# Fitting a Helical Binder to a Mixed Surface

How can one small protein cover an oily patch while accommodating the charges around it? Nonpolar side chains benefit from leaving water, whereas charged ones need water or a polar partner. This site on a pentapeptide repeat-containing protein from a Chloroflexota bacterium presents both kinds to a 72-residue minibinder. All structures and outcomes here come from computation, not measurement.

Target sequence: MLDKEQLRILLMGSDEWNTWRAGEKYLSGIAVTPELEKAHLNNLDLSHADLSGANLLLADLRGADLRGADLSQANLRGADLSKAYLGGAVLHETVFELTTFRETDFSYCKMQSTVLFNCDIRDCRGLLEVDHEGPSYINKETIRKSADFIPLRFLLELGAFDNLPSCKKNI

Starting binder: MSGLTFEEKLIVIDNAAETSDKGEEIREFFKAFLDALLDGDEKAADEIFEKFLEFAEENDVEIPSVEDIKNQ

Structure prediction before any mutation:
Amino acid sequence: MLDKEQLRILLMGSDEWNTWRAGEKYLSGIAVTPELEKAHLNNLDLSHADLSGANLLLADLRGADLRGADLSQANLRGADLSKAYLGGAVLHETVFELTTFRETDFSYCKMQSTVLFNCDIRDCRGLLEVDHEGPSYINKETIRKSADFIPLRFLLELGAFDNLPSCKKNI
Amino acid sequence: MSGLTFEEKLIVIDNAAETSDKGEEIREFFKAFLDALLDGDEKAADEIFEKFLEFAEENDVEIPSVEDIKNQ
């Protein structure tokens, strides 16, 4: 779902957005879910934006500056992050499924329980500079597609092999 | 080579693929070994690793010692 008023506030910039997020938390005691499904956010300066818990399903984030943004618990399924900058972004419990990453820069982002399902990360930058704050989740399809290009150290630090099912052939 | 974990065996193959003039052929062993691990087929993974070791010996591919691997 796209909330047009929330989108309007976000388009004013990260500082205005963050002021609105803080105000909603103060008044209600509960963070409002950012509803940004299919939002056109390409090439925006979203640096340090509080996008925690955001519904960014199918959002267009091509070329977006997300450096230092809080994407904890955000849903980025089907989103397009081509050429986006994620330096220093917080990706705790962030869901990337069927997400596009052509030339996405992951340098110094923070991962913990981050989900990478059915993604192609071969053309990403900065995978060896990721700050792994705990194990994350990557499925076999993502690994197989990228086996020639994913640094093995990234997979090991992410915990890709920690819970391999010994009996299952379809996961 | 006995005593290596499957993750350590992956590191062995990956390092050999990056440092050898046979790297493209070794990368195929890496992908096959990785694929077997992802399917939970530990027996197939061990067989692939043994075939990689045979290939490496036949082609003079340098393999790091177990001690070197475990000290990283």
């Amino acid at each position: 779902m796209l909330d047009k008023e929330q989108l309007r506030i976000l388009l004013m910039g990260s500082d205005e957005w963050n002021t609105w997020r803080a105000g909603e938390k103060y008044l209600s005691g509960i963070a409002v879910t950012p509803e940004l499904e299919k939002a056109h956010l390409n090439n925006l300066d979203l640096s340090h934006a509080d996008l925690s818990g955001a519904n960014l399903l199918l959002a267009d984030l091509r070329g977006a500056d997300l450096r230092g943004a809080d994407l904890s618990q955000a849903n980025l399924r089907g989103a397009d992050l081509s050429k986006a900058y994620l330096g220093g972004a917080v990706l705790h419990e962030t869901v990337f499924e069927l997400t596009t990453f052509r030339e996405t820069d992951f340098s110094y982002c923070k991962m913990q329980s981050t989900v990478l399902f059915n993604c192609d990360i071969r053309d990403c930058r900065g995978l060896l500079e990721v700050d792994h704050e705990g194990p994350s989740y990557i499925n076999k399809e993502t690994i197989r597609k990228s086996a020639d290009f994913i640094p093995l150290r990234f997979l090991l630090e992410l915990g890709a092999f920690d819970n391999l099912p010994s009996c299952k052939k379809n996961i | 080579m006995s005593g290596l974990t499957f993750e350590e065996k992956l590191i062995v193959i990956d390092n050999a693929a990056e440092t050898s003039d046979k790297g493209e052929e070794i990368r195929e062993f890496f992908k096959a070994f990785l694929d077997a691990l992802l399917d939970g087929d530990e027996k197939a993974a061990d067989e692939i690793f043994e075939k990689f070791l045979e290939f490496a010996e036949e082609n003079d591919v340098e393999i790091p010692s177990v001690e070197d691997i475990k000290n990283q």

Residues numbered 140 and above belong to the target, and all others named belong to the binder. Each mutant is compared with the parent sequence, the best design so far.

## The nonpolar patch

Could isoleucine in place of Leu10 give the binder a tighter hold? No, the predicted hold is looser. In helix 1, Leu10 rests against the target's Leu152 and Phe161. Isoleucine keeps only Leu152, the binder shifts, and Glu7 also loses Phe161. Branching nearer the backbone probably makes isoleucine a poorer fit.

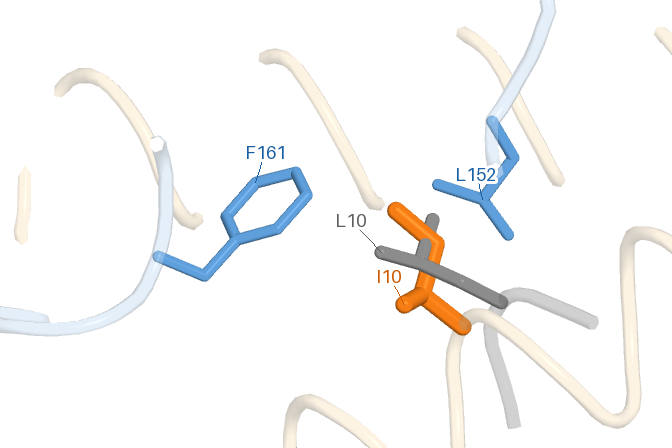
Isoleucine in place of Leu10 beside Leu152 and Phe161, with the old side chain gray, the new one orange and target residues blue. Throughout, dashed lines are the polar contacts of just the one model drawn; a bond that most other predictions lack is treated as absent in the text.

Do alanine in place of Asp14, leucine in place of Phe30 and tyrosine in place of Leu37 make the association less stable? Yes, predicted stability falls sharply. In the parent, Asp14 and Phe30 meet Leu152 from helices 1 and 2, while Leu37 grazes Leu164. The mutant cannot be placed reliably, and no single mutation can be blamed.

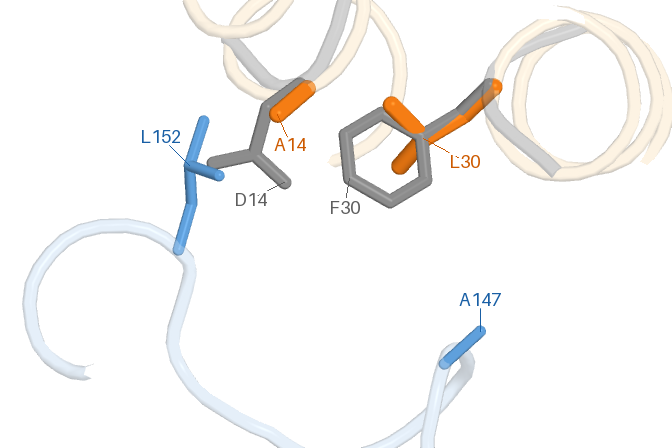
Leucine in place of Phe30 and alanine in place of Asp14, overlaid on the parent's pose near Ala147 and Leu152.

## Around the target's Arg144

Is aspartate in place of Leu38 a gain or a loss for binding? Seemingly a large loss, with no dependable arrangement predicted. Leu38, in helix 2, lies against Lys140, Ile143 and Arg144. An acid might seem suited to two positive neighbors, but their long hydrocarbon stems, together with Ile143, probably favor a nonpolar partner.

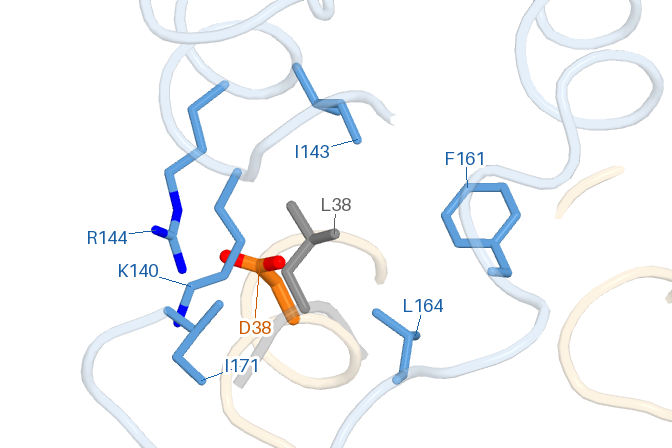
Aspartate in place of Leu38, overlaid on the parent's pose near Lys140, Ile143 and Arg144.

Could tryptophan in place of Asp35 cost the binder some grip? Yes, the modelled grip loosens greatly. Asp35 forms a salt bridge from helix 2 to Arg144, and the mutant's placement is uncertain. Tryptophan removes the charge, but it also adds a bulky ring that may not fit this polar edge.

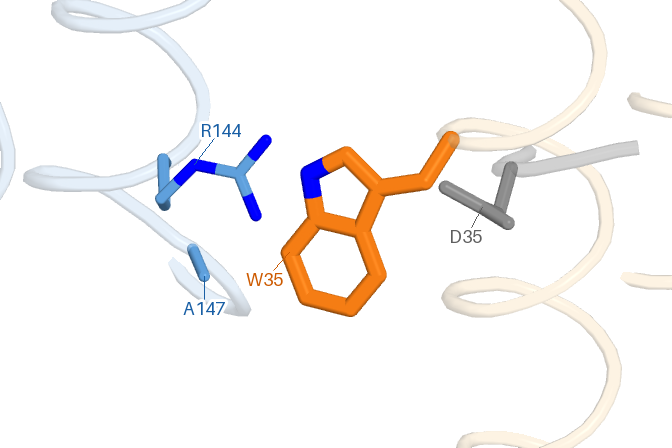
Tryptophan in place of Asp35, with Arg144 and Ala147.

## The start of helix 1

Can proline in place of Glu7, isoleucine in place of Leu10 and asparagine in place of Asp41 be regarded as beneficial? No, they are predicted to be highly detrimental. Glu7 and Leu10 both touch Phe161 in the parent, while Asp41, in a loop, has no lasting partner. No trustworthy complex emerges. Proline may disturb the helix, and isoleucine is already unfavorable alone, but their shares are unknown.

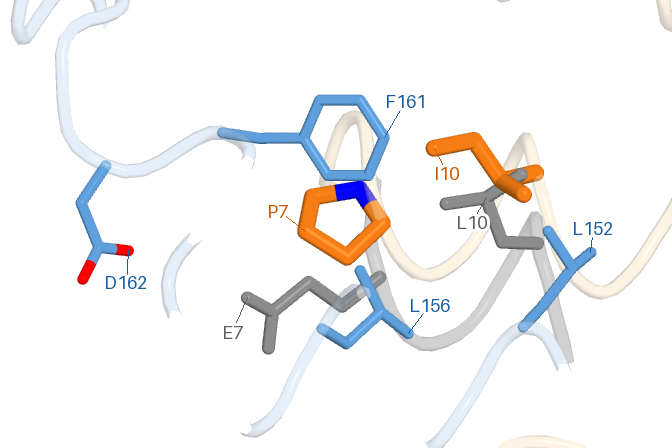
Proline in place of Glu7 and isoleucine in place of Leu10, with Leu152, Leu156, Phe161 and Asp162.

Could isoleucine in place of Glu7 give a tighter hold? Yes, the predicted hold is tighter, and this mutant becomes the parent sequence. Glu7 lies against Leu156 and Phe161, close to the negative Asp162. Ile7 contacts Phe161 and Cys167, and Glu42, in helix 3, gains a hydrogen bond to Ser166. Replacing a repelled charge with nonpolar surface plausibly explains the improvement.

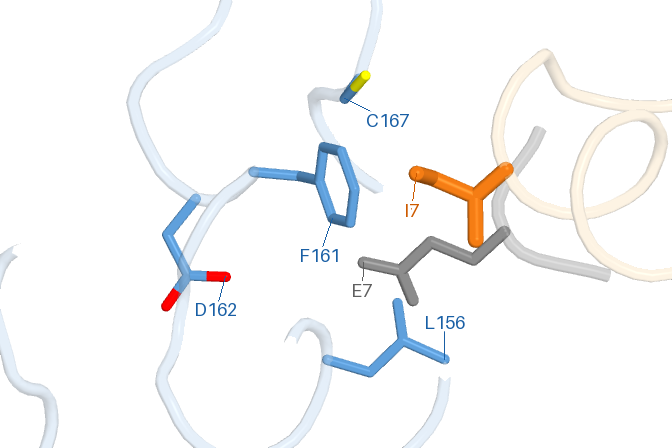
Isoleucine in place of Glu7, with Leu156, Phe161, Asp162 and Cys167.

## The middle of helix 2

Does aspartate in place of Lys31 make the association less stable? Yes, much less stable in the prediction. Lys31 lies along Ala147 and Asp148 and forms a salt bridge with the latter. Aspartate instead sets two negative charges close together, and Leu34 loses Ile143. Attraction apparently turns into repulsion, unsettling nearby packing.

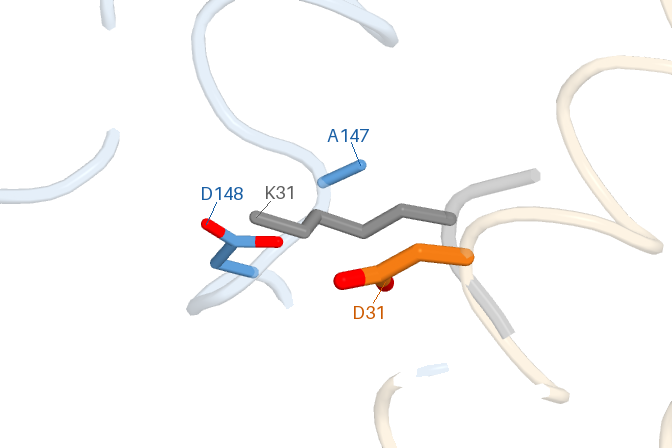
Aspartate in place of Lys31, with Ala147 and Asp148.

Are methionine in place of Leu10, asparagine in place of Arg27 and valine in place of Leu34 a gain or a loss? Computation suggests a large loss. The parent's Leu10 and Leu34 share Phe161, Leu34 also reaches Ile143, and Arg27 brushes Asp148. The shorter valine might leave a gap, but the mutant's contacts are unresolved and any of the mutations could contribute.

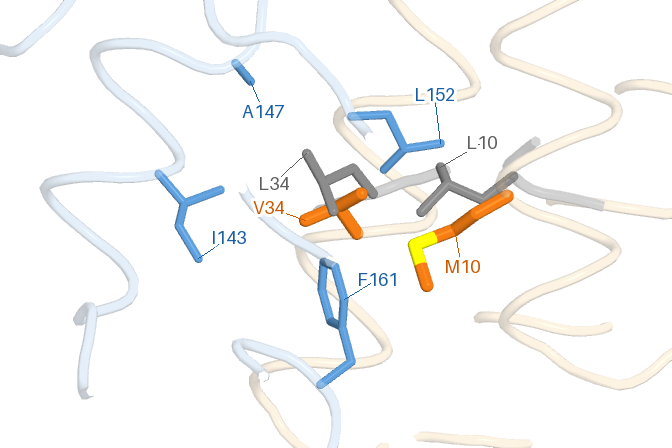
Methionine in place of Leu10 and valine in place of Leu34, with Ile143, Ala147, Leu152 and Phe161.

## Beside the target's Ser166 and Cys167

Could phenylalanine in place of Leu37 cost some grip? Yes, the predicted grip loosens. In the current parent, Leu37 reaches from helix 2 to Phe161 and Cys167. Phenylalanine keeps both and adds Ser166, but Phe6 loses Ser166 and Ile7 loses Cys167. The larger ring seems to gain its contact at the expense of helix 1.

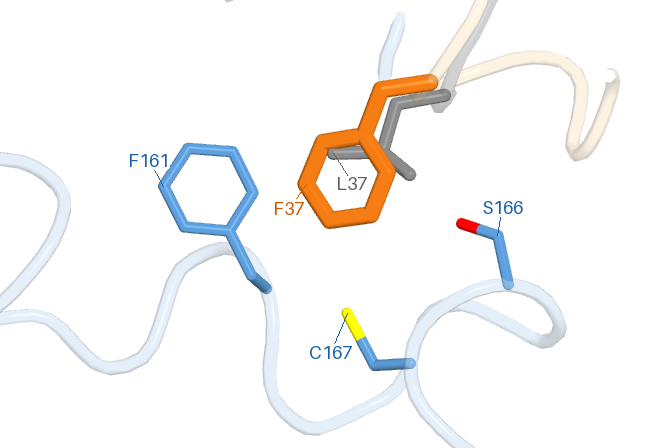
Phenylalanine in place of Leu37, with Phe161, Ser166 and Cys167.

Can tyrosine in place of Phe6, arginine in place of Lys9 and methionine in place of Pro64 be considered beneficial? No, together they are predicted to be inconsequential, and the parent stays. Either ring at position 6 meets Ser166, while positions 9 and 64 have no persistent target contact before or after. Leu37 loses Cys167 without evident net cost.

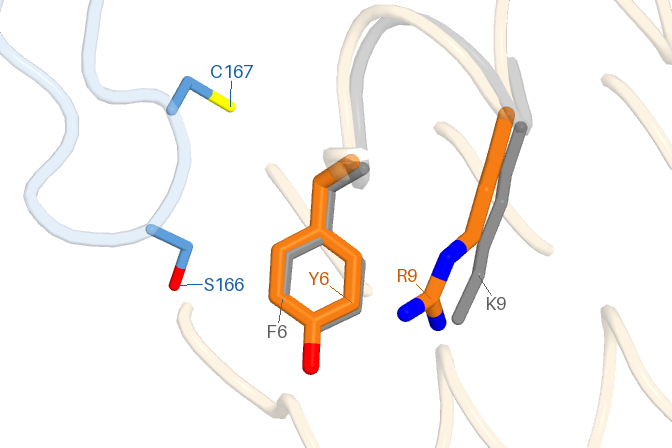
Tyrosine in place of Phe6 and arginine in place of Lys9, with Ser166 and Cys167.

Could leucine in place of Arg27, isoleucine in place of Phe30 and tryptophan in place of Leu37 tighten the hold? No, the computed hold is far looser. In the parent, Arg27 skims Asp148, Phe30 meets Leu152, and Leu37 meets Phe161 and Cys167. Tryptophan may crowd its neighbors, but without a credible model of the complex, the cause remains open.

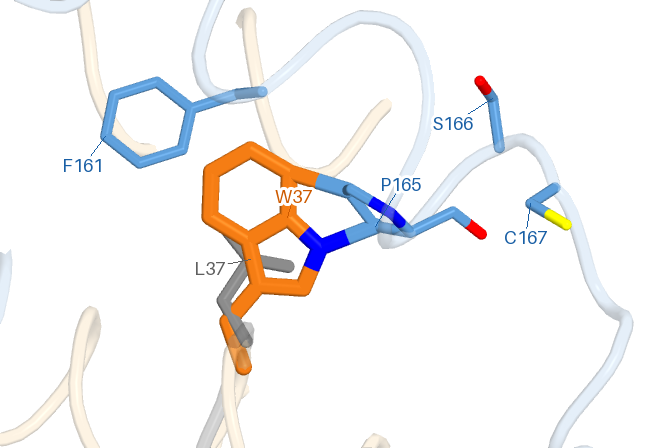
Tryptophan in place of Leu37, with Phe161, Pro165, Ser166 and Cys167.

## The polar margins

Does asparagine in place of Asp35 make the association less stable? No, predicted stability is about the same, and the parent is kept. The salt bridge to Arg144 fades to a glancing contact, and Leu37 loses Cys167. The bridge thus seems dispensable, suggesting that tryptophan's difficulty here is its bulk or nonpolar character.

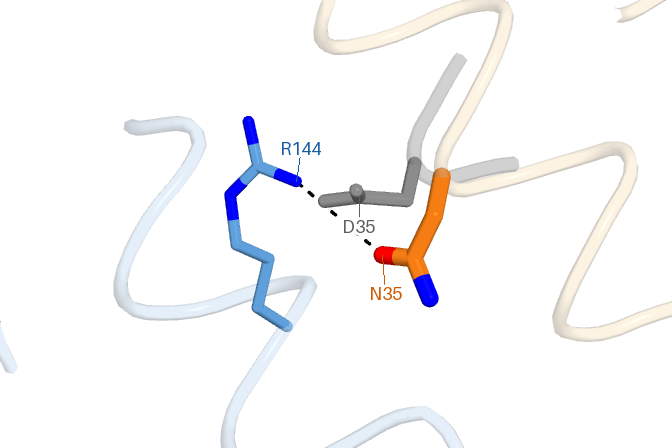
Asparagine in place of Asp35, with Arg144.

Is arginine in place of Lys9, by itself, a gain or a loss? Seemingly neither: the prediction is a wash, and the parent stands. Both side chains are positive, and neither engages the target consistently from this spot on helix 1.

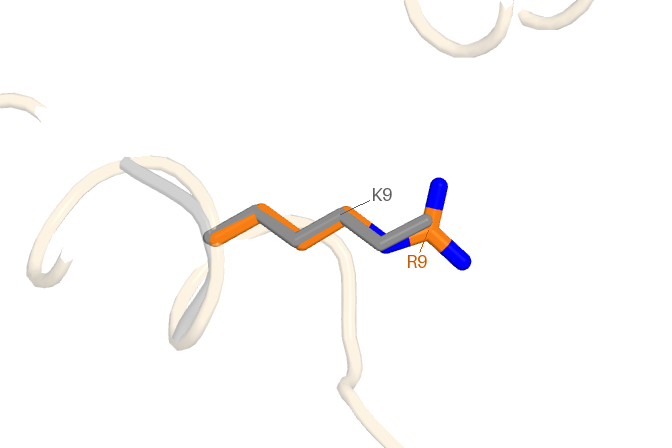
Arginine in place of Lys9, with no target residue near enough to draw.

Could isoleucine in place of Arg27 cost some grip? Yes, the expected grip loosens greatly, and the binder's placement becomes unreliable. Arg27, in helix 2, only brushes Asp148, so its contacts do not explain the size of the loss. Longer-range attraction or helix stability may be involved.

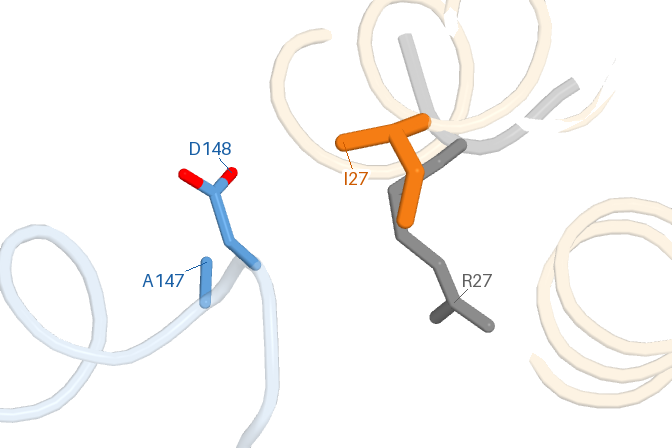
Isoleucine in place of Arg27, with Ala147 and Asp148.

## Across the helical face

Can methionine in place of Leu34, glutamine in place of Asp35 and aspartate in place of Glu42 be regarded as beneficial? No, they are computed to be strongly detrimental. The parent's residues respectively cover Ile143 and Phe161, pair with Arg144 and hydrogen-bond to Ser166. Each mutation alters side-chain reach, but the new contacts are too uncertain to show which matters.

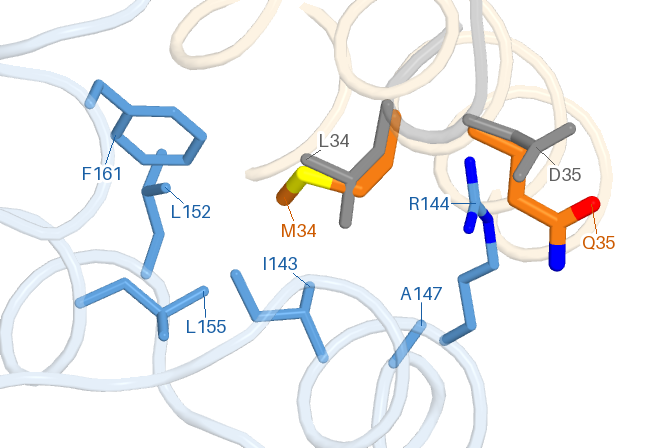
Methionine in place of Leu34 and glutamine in place of Asp35, with target residues including Ile143, Arg144 and Phe161.

Could arginine in place of Lys9, methionine in place of Ile11 and tyrosine in place of Phe30 give a tighter hold? Yes, the predicted hold is far tighter, and all three are kept. Ile11 touches Leu156, whereas Met11 meets Leu152. Tyr30 retains the ring's contact with Leu152, and Arg9 still has no steady partner. Leu37 loses Cys167, and Leu38 loses a backbone hydrogen bond to Lys140. Since Arg9 alone changes little, a better fit around Leu152 is a reasonable inference, though neither Met11 nor Tyr30 can be credited separately.

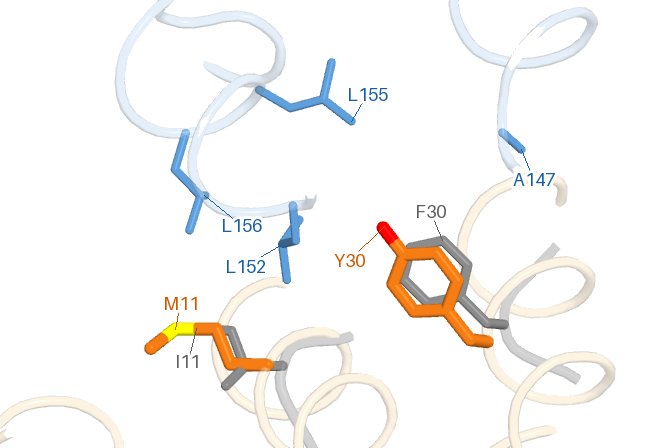
Methionine in place of Ile11 and tyrosine in place of Phe30, with Ala147, Leu152, Leu155 and Leu156.

## The whole interface

The best design carries Ile7, Arg9, Met11 and Tyr30, and is predicted to bind far better than the start, with a confidently modelled interface.

Final binder: MSGLTFIERLMVIDNAAETSDKGEEIREFYKAFLDALLDGDEKAADEIFEKFLEFAEENDVEIPSVEDIKNQ

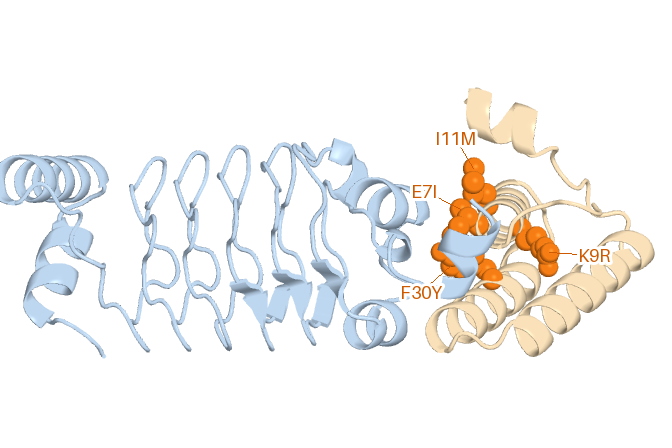
The final complex, with the target pale blue, the binder pale orange and side chains that differ from the start as orange spheres.

The predictions favor closely fitted nonpolar side chains over the target's Ile143, Leu152 and Phe161: isoleucine at binder position 7 and leucine at 10, 37 and 38. Leu34 belongs to this core too, though it is never varied alone. Methionine at 11 and tyrosine at 30 are favored in combination beside Leu152.

Around the edge, the predictions favor positive Lys31 and Arg27 near the target's Asp148, and accept aspartate or asparagine at 35. In the final model, Asp39 also pairs with Lys140 and Arg144, and Glu42 hydrogen-bonds to Ser166. The predictions argue against acids at 7, 31 and 38, isoleucine at 10 and 27, and bulky rings at 35 and 37.